Design review of a minibinder against an excisionase family DNA binding domain

A tyrosine on a helix near the target's N-terminus marks this site, with leucine, phenylalanine and methionine side chains of the starting binder gathered around it. The target is an excisionase family DNA binding domain from Micrococcaceae, and the binder is a helical minibinder of 88 residues. Every structure and outcome here is computed, and none is measured.

Target sequence: MRWDGLSVDPKYLEALFAKYPERLTPQDLEEIFGLSRNTVYRWLQTGVIPAYQVEKTWLIARDQVKDWVWENRNTLRKGQTPEVNDEDQP

Starting binder sequence: SLRGVIASVEELKRELAALRRMITNDPRVRRSPRVQRRLYRTNDKILRQVQALEATVDREGRATPEIETEVLFLFGKVMILDVMIRSA

Structure prediction before any mutation:
């Protein structure tokens, strides 16, 4: 684990996200991630973080965002594009 | 416990220093000065919050439940920053 003293305990993210309501606003994401408004909306539009757009409203489930951070705490998974590497890359 | 909180403050500082070095050295982060600057600002902001907590602990001389909750919160922020750097 890269976080020898931190990495195995979900309570750290639980404590952080417990300060927010179960439905997050884009402004909550600005605060949580330290991002500009433009970057937050770009992330929402491109699907970088889990969210749903219903008409002109973003539905952002706090616990889905928390789980996304948890899953990526060590290294991002290669789940964004299909992997086609095979044996002709020695 | 007070000893545990003091140890946690030192660990938070150590982790933020390591993350700052990653922001400096990561080739993908280096390709975007705008992203790099933002990540430095986030790192520095969290460090200031850790230092403010340290001052509170020094002043109060004990580990209140509020202090222990803030320690957990700051570790959460450090974990998020690590994800942000690796996601650049």
């Amino acid at each position: 684990m890269r976080w020898d003293g931190l990495s195995v305990d979900p309570k750290y993210l639980e404590a952080l996200f417990a300060k927010y309501p179960e439905r997050l606003t884009p402004q909550d994401l600005e605060e949580i991630f330290g991002l500009s408004r433009n970057t937050v909306y770009r992330w929402l539009q491109t699907g970088v973080i889990p969210a749903y757009q219903v008409e002109k409203t973003w539905l952002i489930a706090r616990d889905q965002v928390k789980d996304w951070v948890w899953e990526n705490r060590n290294t991002l998974r290669k789940g964004q594009t299909p992997e086609v590497n095979d044996e002709d890359q020695p | 416990s007070l000893r545990g909180v003091i140890a946690s403050v030192e660990e938070l500082k150590r982790e933020l220093a390591a993350l700052r070095r990653m922001i400096t050295n990561d080739p993908r982060v280096r390709r975007s000065p705008r992203v790099q600057r933002r990540l430095y600002r986030t790192n520095d902001k969290i460090l200031r919050q850790v230092q403010a907590l340290e001052a509170t602990v020094d002043r109060e001389g004990r580990a209140t439940p509020e202090i222990e909750t803030e320690v957990l919160f700051l570790f959460g922020k450090v974990m998020i920053l690590d994800v942000m750097i690796r996601s650049a």

The binder meets the target mainly through helix 4. Binder L72, F75 and M79 surround that tyrosine, target Y12, while binder I80, V83 and M84 reach a nonpolar surface that includes target F33, W43 and W68. Each design makes substitutions in the parent, meaning the best binder so far.

The first design tries D82E, and predicted binding to the target holds steady. Binder D82, on helix 4, only grazes target R2, W3 and R73. Glutamate keeps the charge and adds a methylene, but the variant has no reliable pose, so its contacts are uncertain. The starting binder remains the parent.

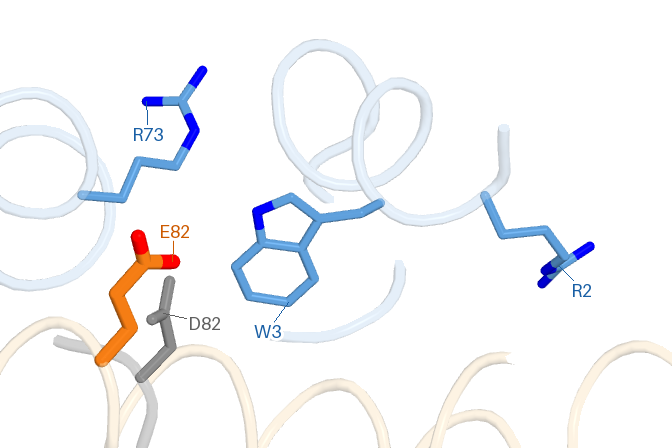
Binder D82E, with the old side chain in gray, the new one in orange, and target R2, W3 and R73 in blue. Dashes in these pictures mark polar contacts in a single prediction; a bond that most other predictions lack is treated as absent in the text.

With L19I and F73L, the modelled complex seems more loosely bound. Binder L19, on helix 1, has no consistent target contact, while F73, on helix 4, rests against target L16 and K19. Losing the ring may cost contact area, but the variant cannot be placed with confidence and the substitutions are not separated. Neither is kept.

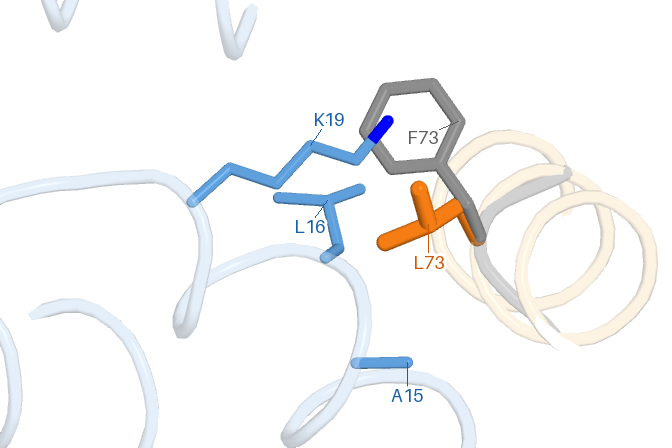
Binder F73L, overlaid on the parent's pose, beside target A15, L16 and K19.

For the F73N variant, the interface is predicted to bind worse. No dependable pose emerges, but a small polar amide is probably a poor partner for target L16 and the aliphatic stem of target K19, where the phenyl ring lies. The parent keeps F73.

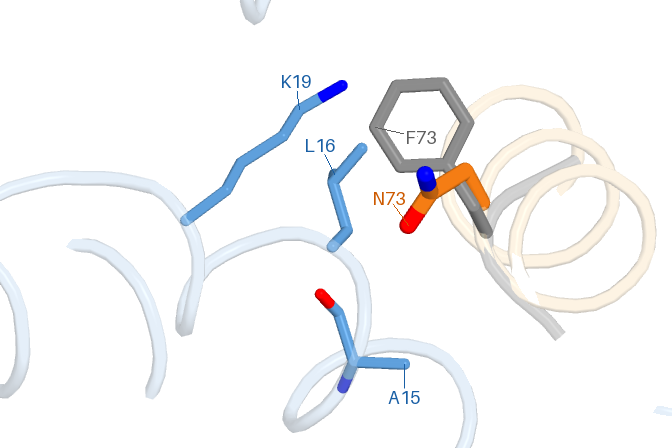
Binder F73N near target A15, L16 and K19.

R38L is computed to be unfavorable for binding. Binder R38, on helix 3, brushes target G34, L35, S36 and T39. Leucine gives up reach and hydrogen bonding capacity beside this partly polar stretch, which may explain the decline, though its own placement is unresolved. The substitution is dropped.

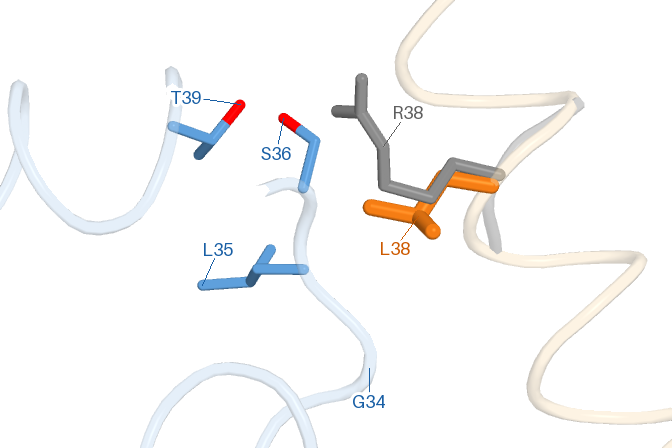
Binder R38L, overlaid on the parent's pose, with target G34, L35, S36 and T39.

The next design tries M79E, and binding drops, according to the model. Binder M79, on helix 4, lies among target Y12, L13, W70 and R73. The glutamate variant has no trustworthy pose, but burying a carboxylate among mostly nonpolar groups probably costs more than the nearby arginine can repay. M79 stays in the parent.

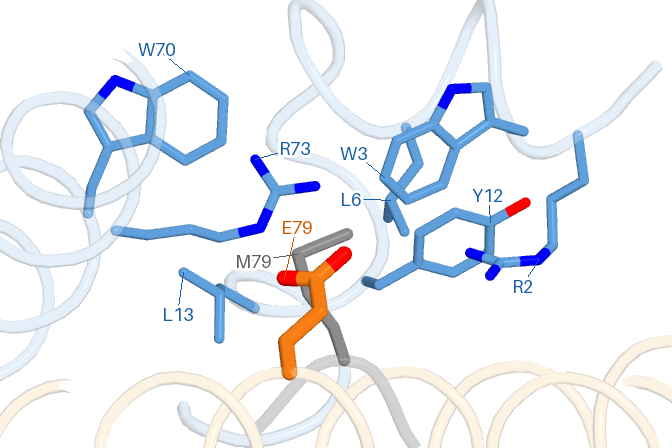
Binder M79E among target Y12, L13, W70 and R73.

With V83L, the modelled complex seems much more tightly bound. On helix 4, binder V83 sits against target W68, N72 and R73, whereas leucine only skims target V69 and N72, so the local contacts do not explain the gain. Elsewhere, binder R38 gains contact with target S36, binder I80 with target I32, and binder R86 with target R77, suggesting that the longer side chain seats the binder differently. This design becomes the parent.

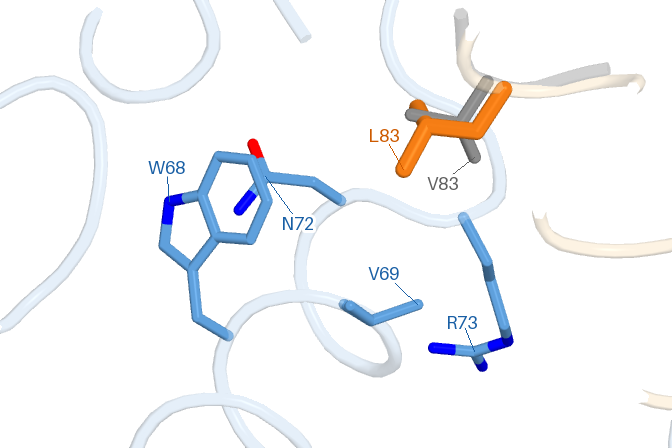
Binder V83L with target W68, V69, N72 and R73.

For the G76M variant, the interface is predicted to bind far worse. Binder G76 lies on the contact face of helix 4, just within reach of target Y12, L13 and L16. The methionine variant finds no convincing pose. The likely reason is that the helices approach too closely here to admit a long side chain, and glycine is retained.

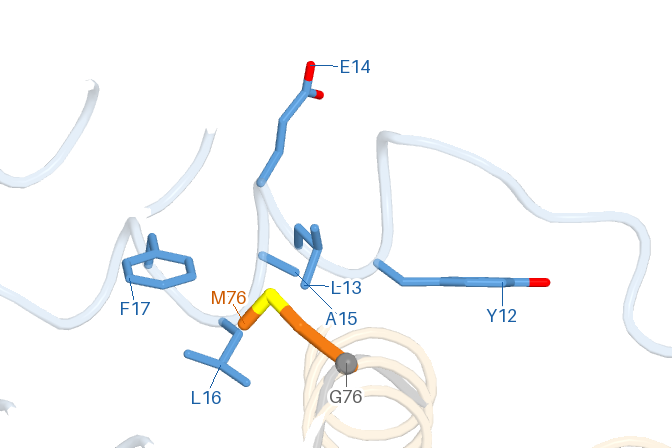
Binder G76M, overlaid on the parent's pose, facing target Y12, L13 and L16.

Together, R28T and M84Y are computed to be strongly unfavorable. Binder R28, on helix 2, sits near the like charge of target R77, and binder M84, on helix 4, nestles against target F33, L35 and W43. A rigid tyrosine may fit there less well than flexible methionine, but with an uncertain pose and paired substitutions the cause stays open. Both are discarded.

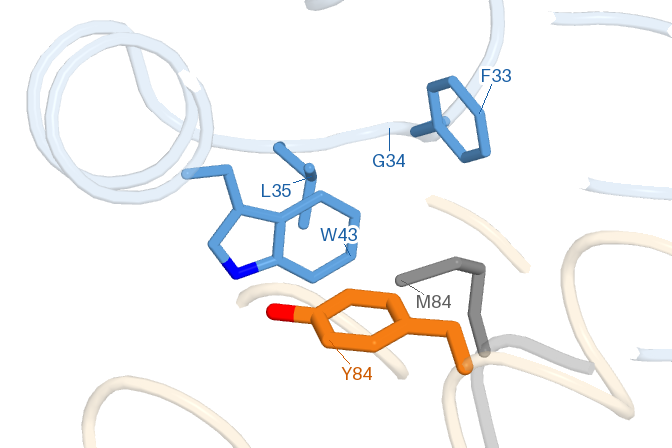
Binder M84Y beside target F33, L35 and W43.

Another design tries L72I, and modelled binding drops steeply. Binder L72, on helix 4, contacts target Y12, and isoleucine keeps that contact while adding target A15. Further along, however, binder I80 loses target L16 and F17, and binder R86 loses its packing against target R77. Branching next to the backbone may shift the whole helix. The parent keeps leucine.

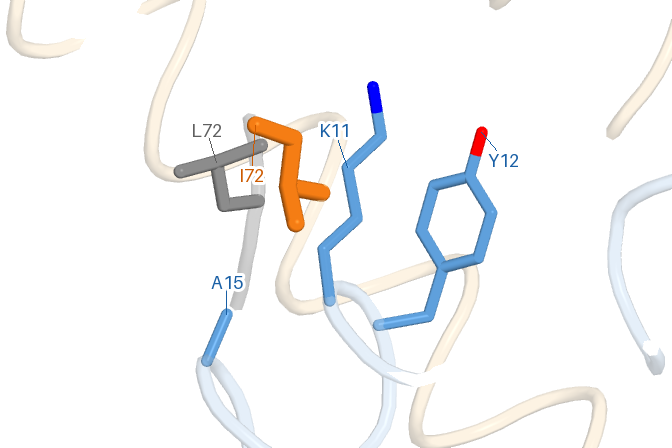
Binder L72I with target K11, Y12 and A15.

With L19D, the predicted complex seems just as tightly bound. In this parent, binder L19 leans on target R2, and aspartate turns that contact into a salt bridge. The ion pair perhaps only repays the lost nonpolar contact and the cost of shedding water. The parent is unchanged.

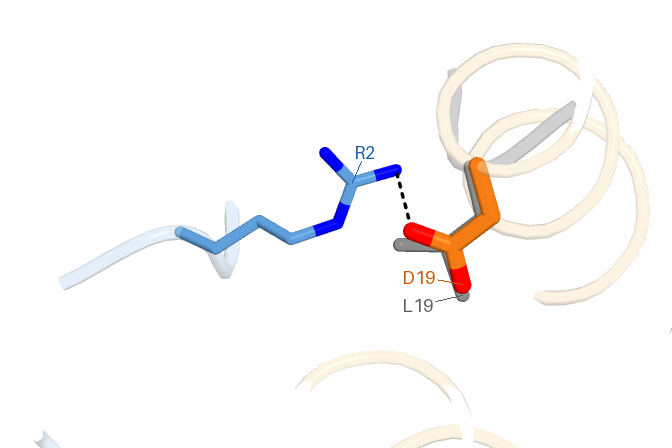
Binder L19D next to target R2.

For the variant with E11W and R86V, the interface is expected to bind far worse. On helix 1, binder E11 touches target L6, and tryptophan adds target W3. On helix 4, binder R86 hydrogen bonds to the backbone of target R73, lies against target R77 and bonds to it through its own backbone. Valine has only glancing contact with target L76, R77 and Q80. Either substitution could be responsible, and neither is kept.

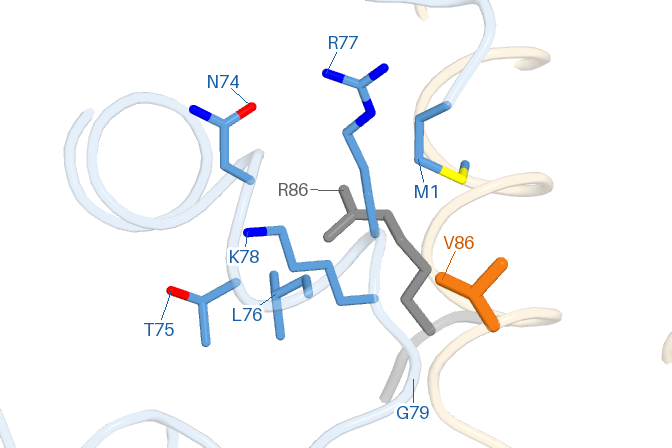
Binder R86V near target L76, R77 and K78.

R86S has no appreciable predicted effect. Serine gives up the arginine's hydrogen bonds and only grazes target R77, while binder I80 loses target F17. Those bonds therefore appear dispensable, which suggests that the preceding decline comes from E11W, from valine in particular, or from their combination. The parent retains R86.

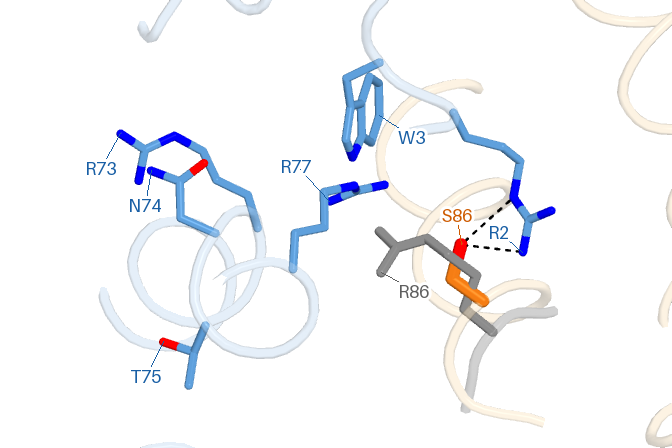
Binder R86S with target R73, N74, T75 and R77.

The next design tries S87M, and binding rises in the model. Binder S87, at the end of helix 4, has only faint contact with target R77 and K78. Methionine reaches target W43, W68 and L76, and its flexible thioether plausibly covers aromatic surface that serine cannot. Binder V78 also gains target W3 and binder L83 closes on target N72, while binder I80 loses target L13. This becomes the parent, carrying L83 and M87.

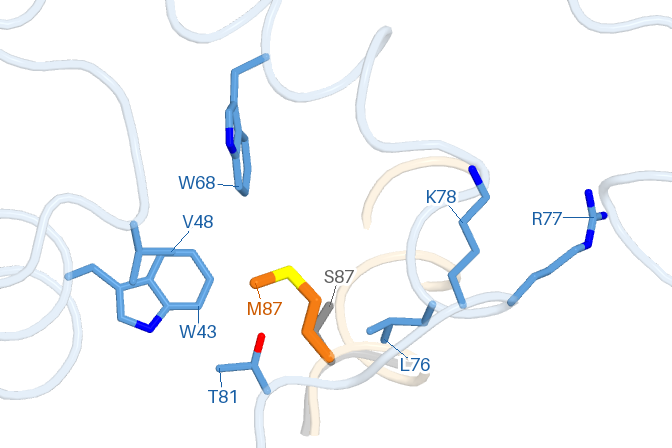
Binder S87M among target W43, W68, L76 and R77.

With R38L on this parent, the modelled complex seems much more loosely bound. Binder R38 lies along target L35 and S36, whereas leucine meets target G34 and L35. Binder L72 gains target A15, but binder V78 loses target W3 and binder M79 loses target R73. Since leucine fares worse in both backgrounds, this target loop seems to prefer the long, polar arginine, which stays.

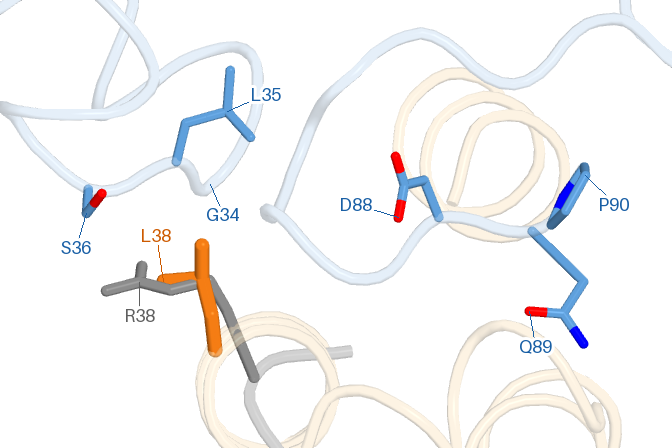
Binder R38L beside target G34, L35 and S36.

For the variant with M22R and R86A, the interface is predicted to bind no differently. Binder M22, on helix 1, just brushes target R2, while binder R86 bonds to the backbone of target R73 and touches target L76. Neither replacement holds a lasting target contact, and binder V78 loses target W3. Both positions look peripheral, and the parent stands.

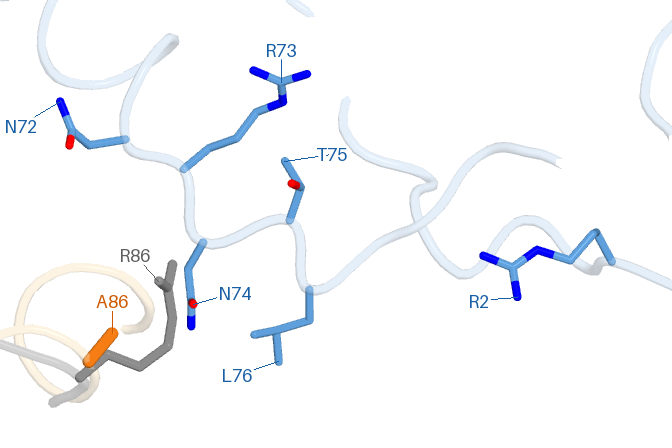
Binder R86A near target N72, R73 and L76.

The pair R34V and A88S is computed to be about neutral. Binder R34, on helix 3, contacts target Q89, which valine no longer does. At the binder's C-terminus, A88 skims target T81 and V84, and serine skims only the latter. These contacts with the target's tail apparently contribute little. Neither substitution is carried forward.

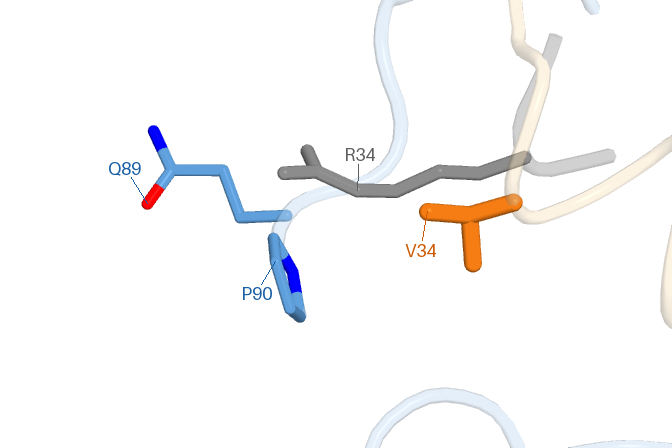
Binder R34V with target Q89 and P90.

A further design tries D82M, and predicted binding holds steady. Binder D82 now rests against target W3. Methionine keeps that contact and adds target L6, but binder M79 loses target R73. The changes may offset each other, or, as D82E also suggests, this position may simply be tolerant. Aspartate remains.

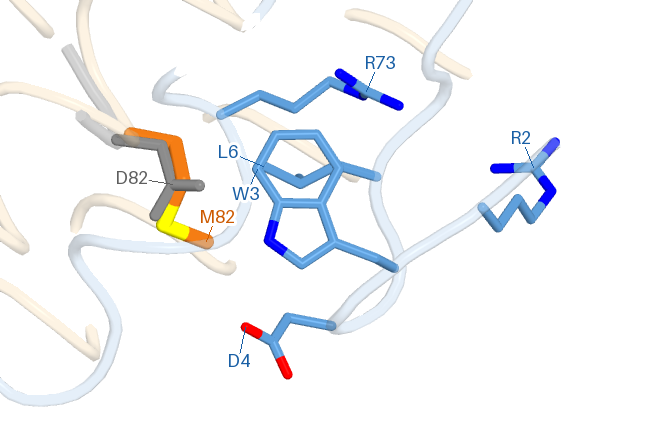
Binder D82M near target W3, L6 and R73.

With F73I and I80V, the modelled complex seems more tightly bound. Binder I73 keeps the ring's contacts with target L16 and K19 and adds target A15, which binder L72 also gains. Binder I80 touches target L16, F17, I32 and F33, while valine retains only F33. Binder K77 loses its hydrogen bond to the backbone of target E31 and nears the like charge of target K19. Binder V78 loses target W3, and binder R86 its bond to target R73. Smaller side chains may let helix 4 settle better, but the contacts do not clearly explain the gain, and neither substitution can take sole credit. Both enter the parent.

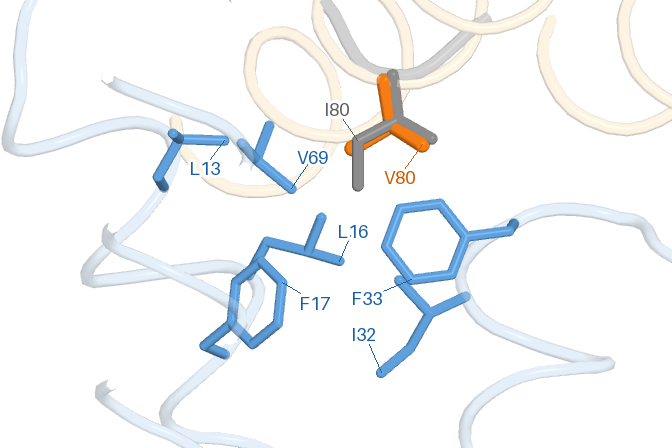
Binder I80V among target L16, F17, I32 and F33.

For the A18L variant, the interface is expected to bind about as well as the parent's. Binder A18, on helix 1, has no persistent target contact, and leucine only just reaches target R2. Binder M79 and D82 both gain target W3, apparently to little benefit. The substitution is not adopted.

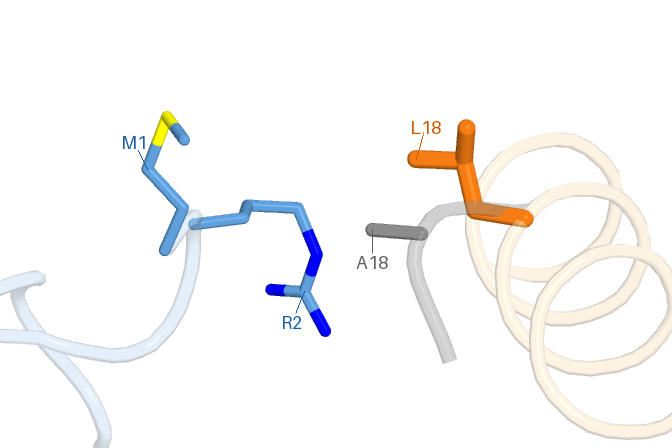
Binder A18L beside target M1 and R2.

The best design overall carries F73I, I80V, V83L and S87M. It is predicted to bind far better than the starting binder, and its interface is modelled with confidence.

Final binder sequence: SLRGVIASVEELKRELAALRRMITNDPRVRRSPRVQRRLYRTNDKILRQVQALEATVDREGRATPEIETEVLILFGKVMVLDLMIRMA

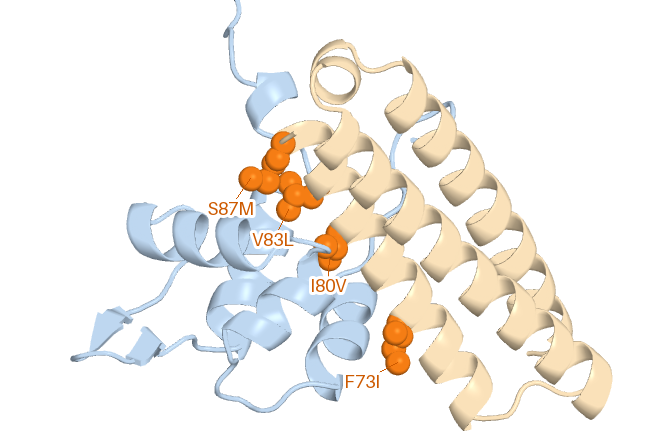
The whole final complex, with the target in pale blue, the binder in pale orange, and side chains that differ from the start as orange spheres.

The predictions favor a largely nonpolar face on binder helix 4. Binder L72, F75 and M79 gather around target Y12, while binder I73 and V80, supported only as a pair, meet target A15, L16, K19 and F33. Toward the helix end, leucine at binder position 83 and methionines at 84 and 87 suit the surface around target W43 and W68. Outside that helix, arginine is favored over leucine at binder position 38, beside target S36, and binder E15 forms an untested salt bridge with target R2.

The predictions argue against a long side chain at binder position 76, isoleucine at 72, a small polar residue at 73 and a negative charge at 79. They also disfavor R28T with M84Y, E11W with R86V, and L19I with F73L. New side chains that reach the target's N-terminal residues bring no clear predicted benefit, so the priority is a close fit of nonpolar side chains along helix 4.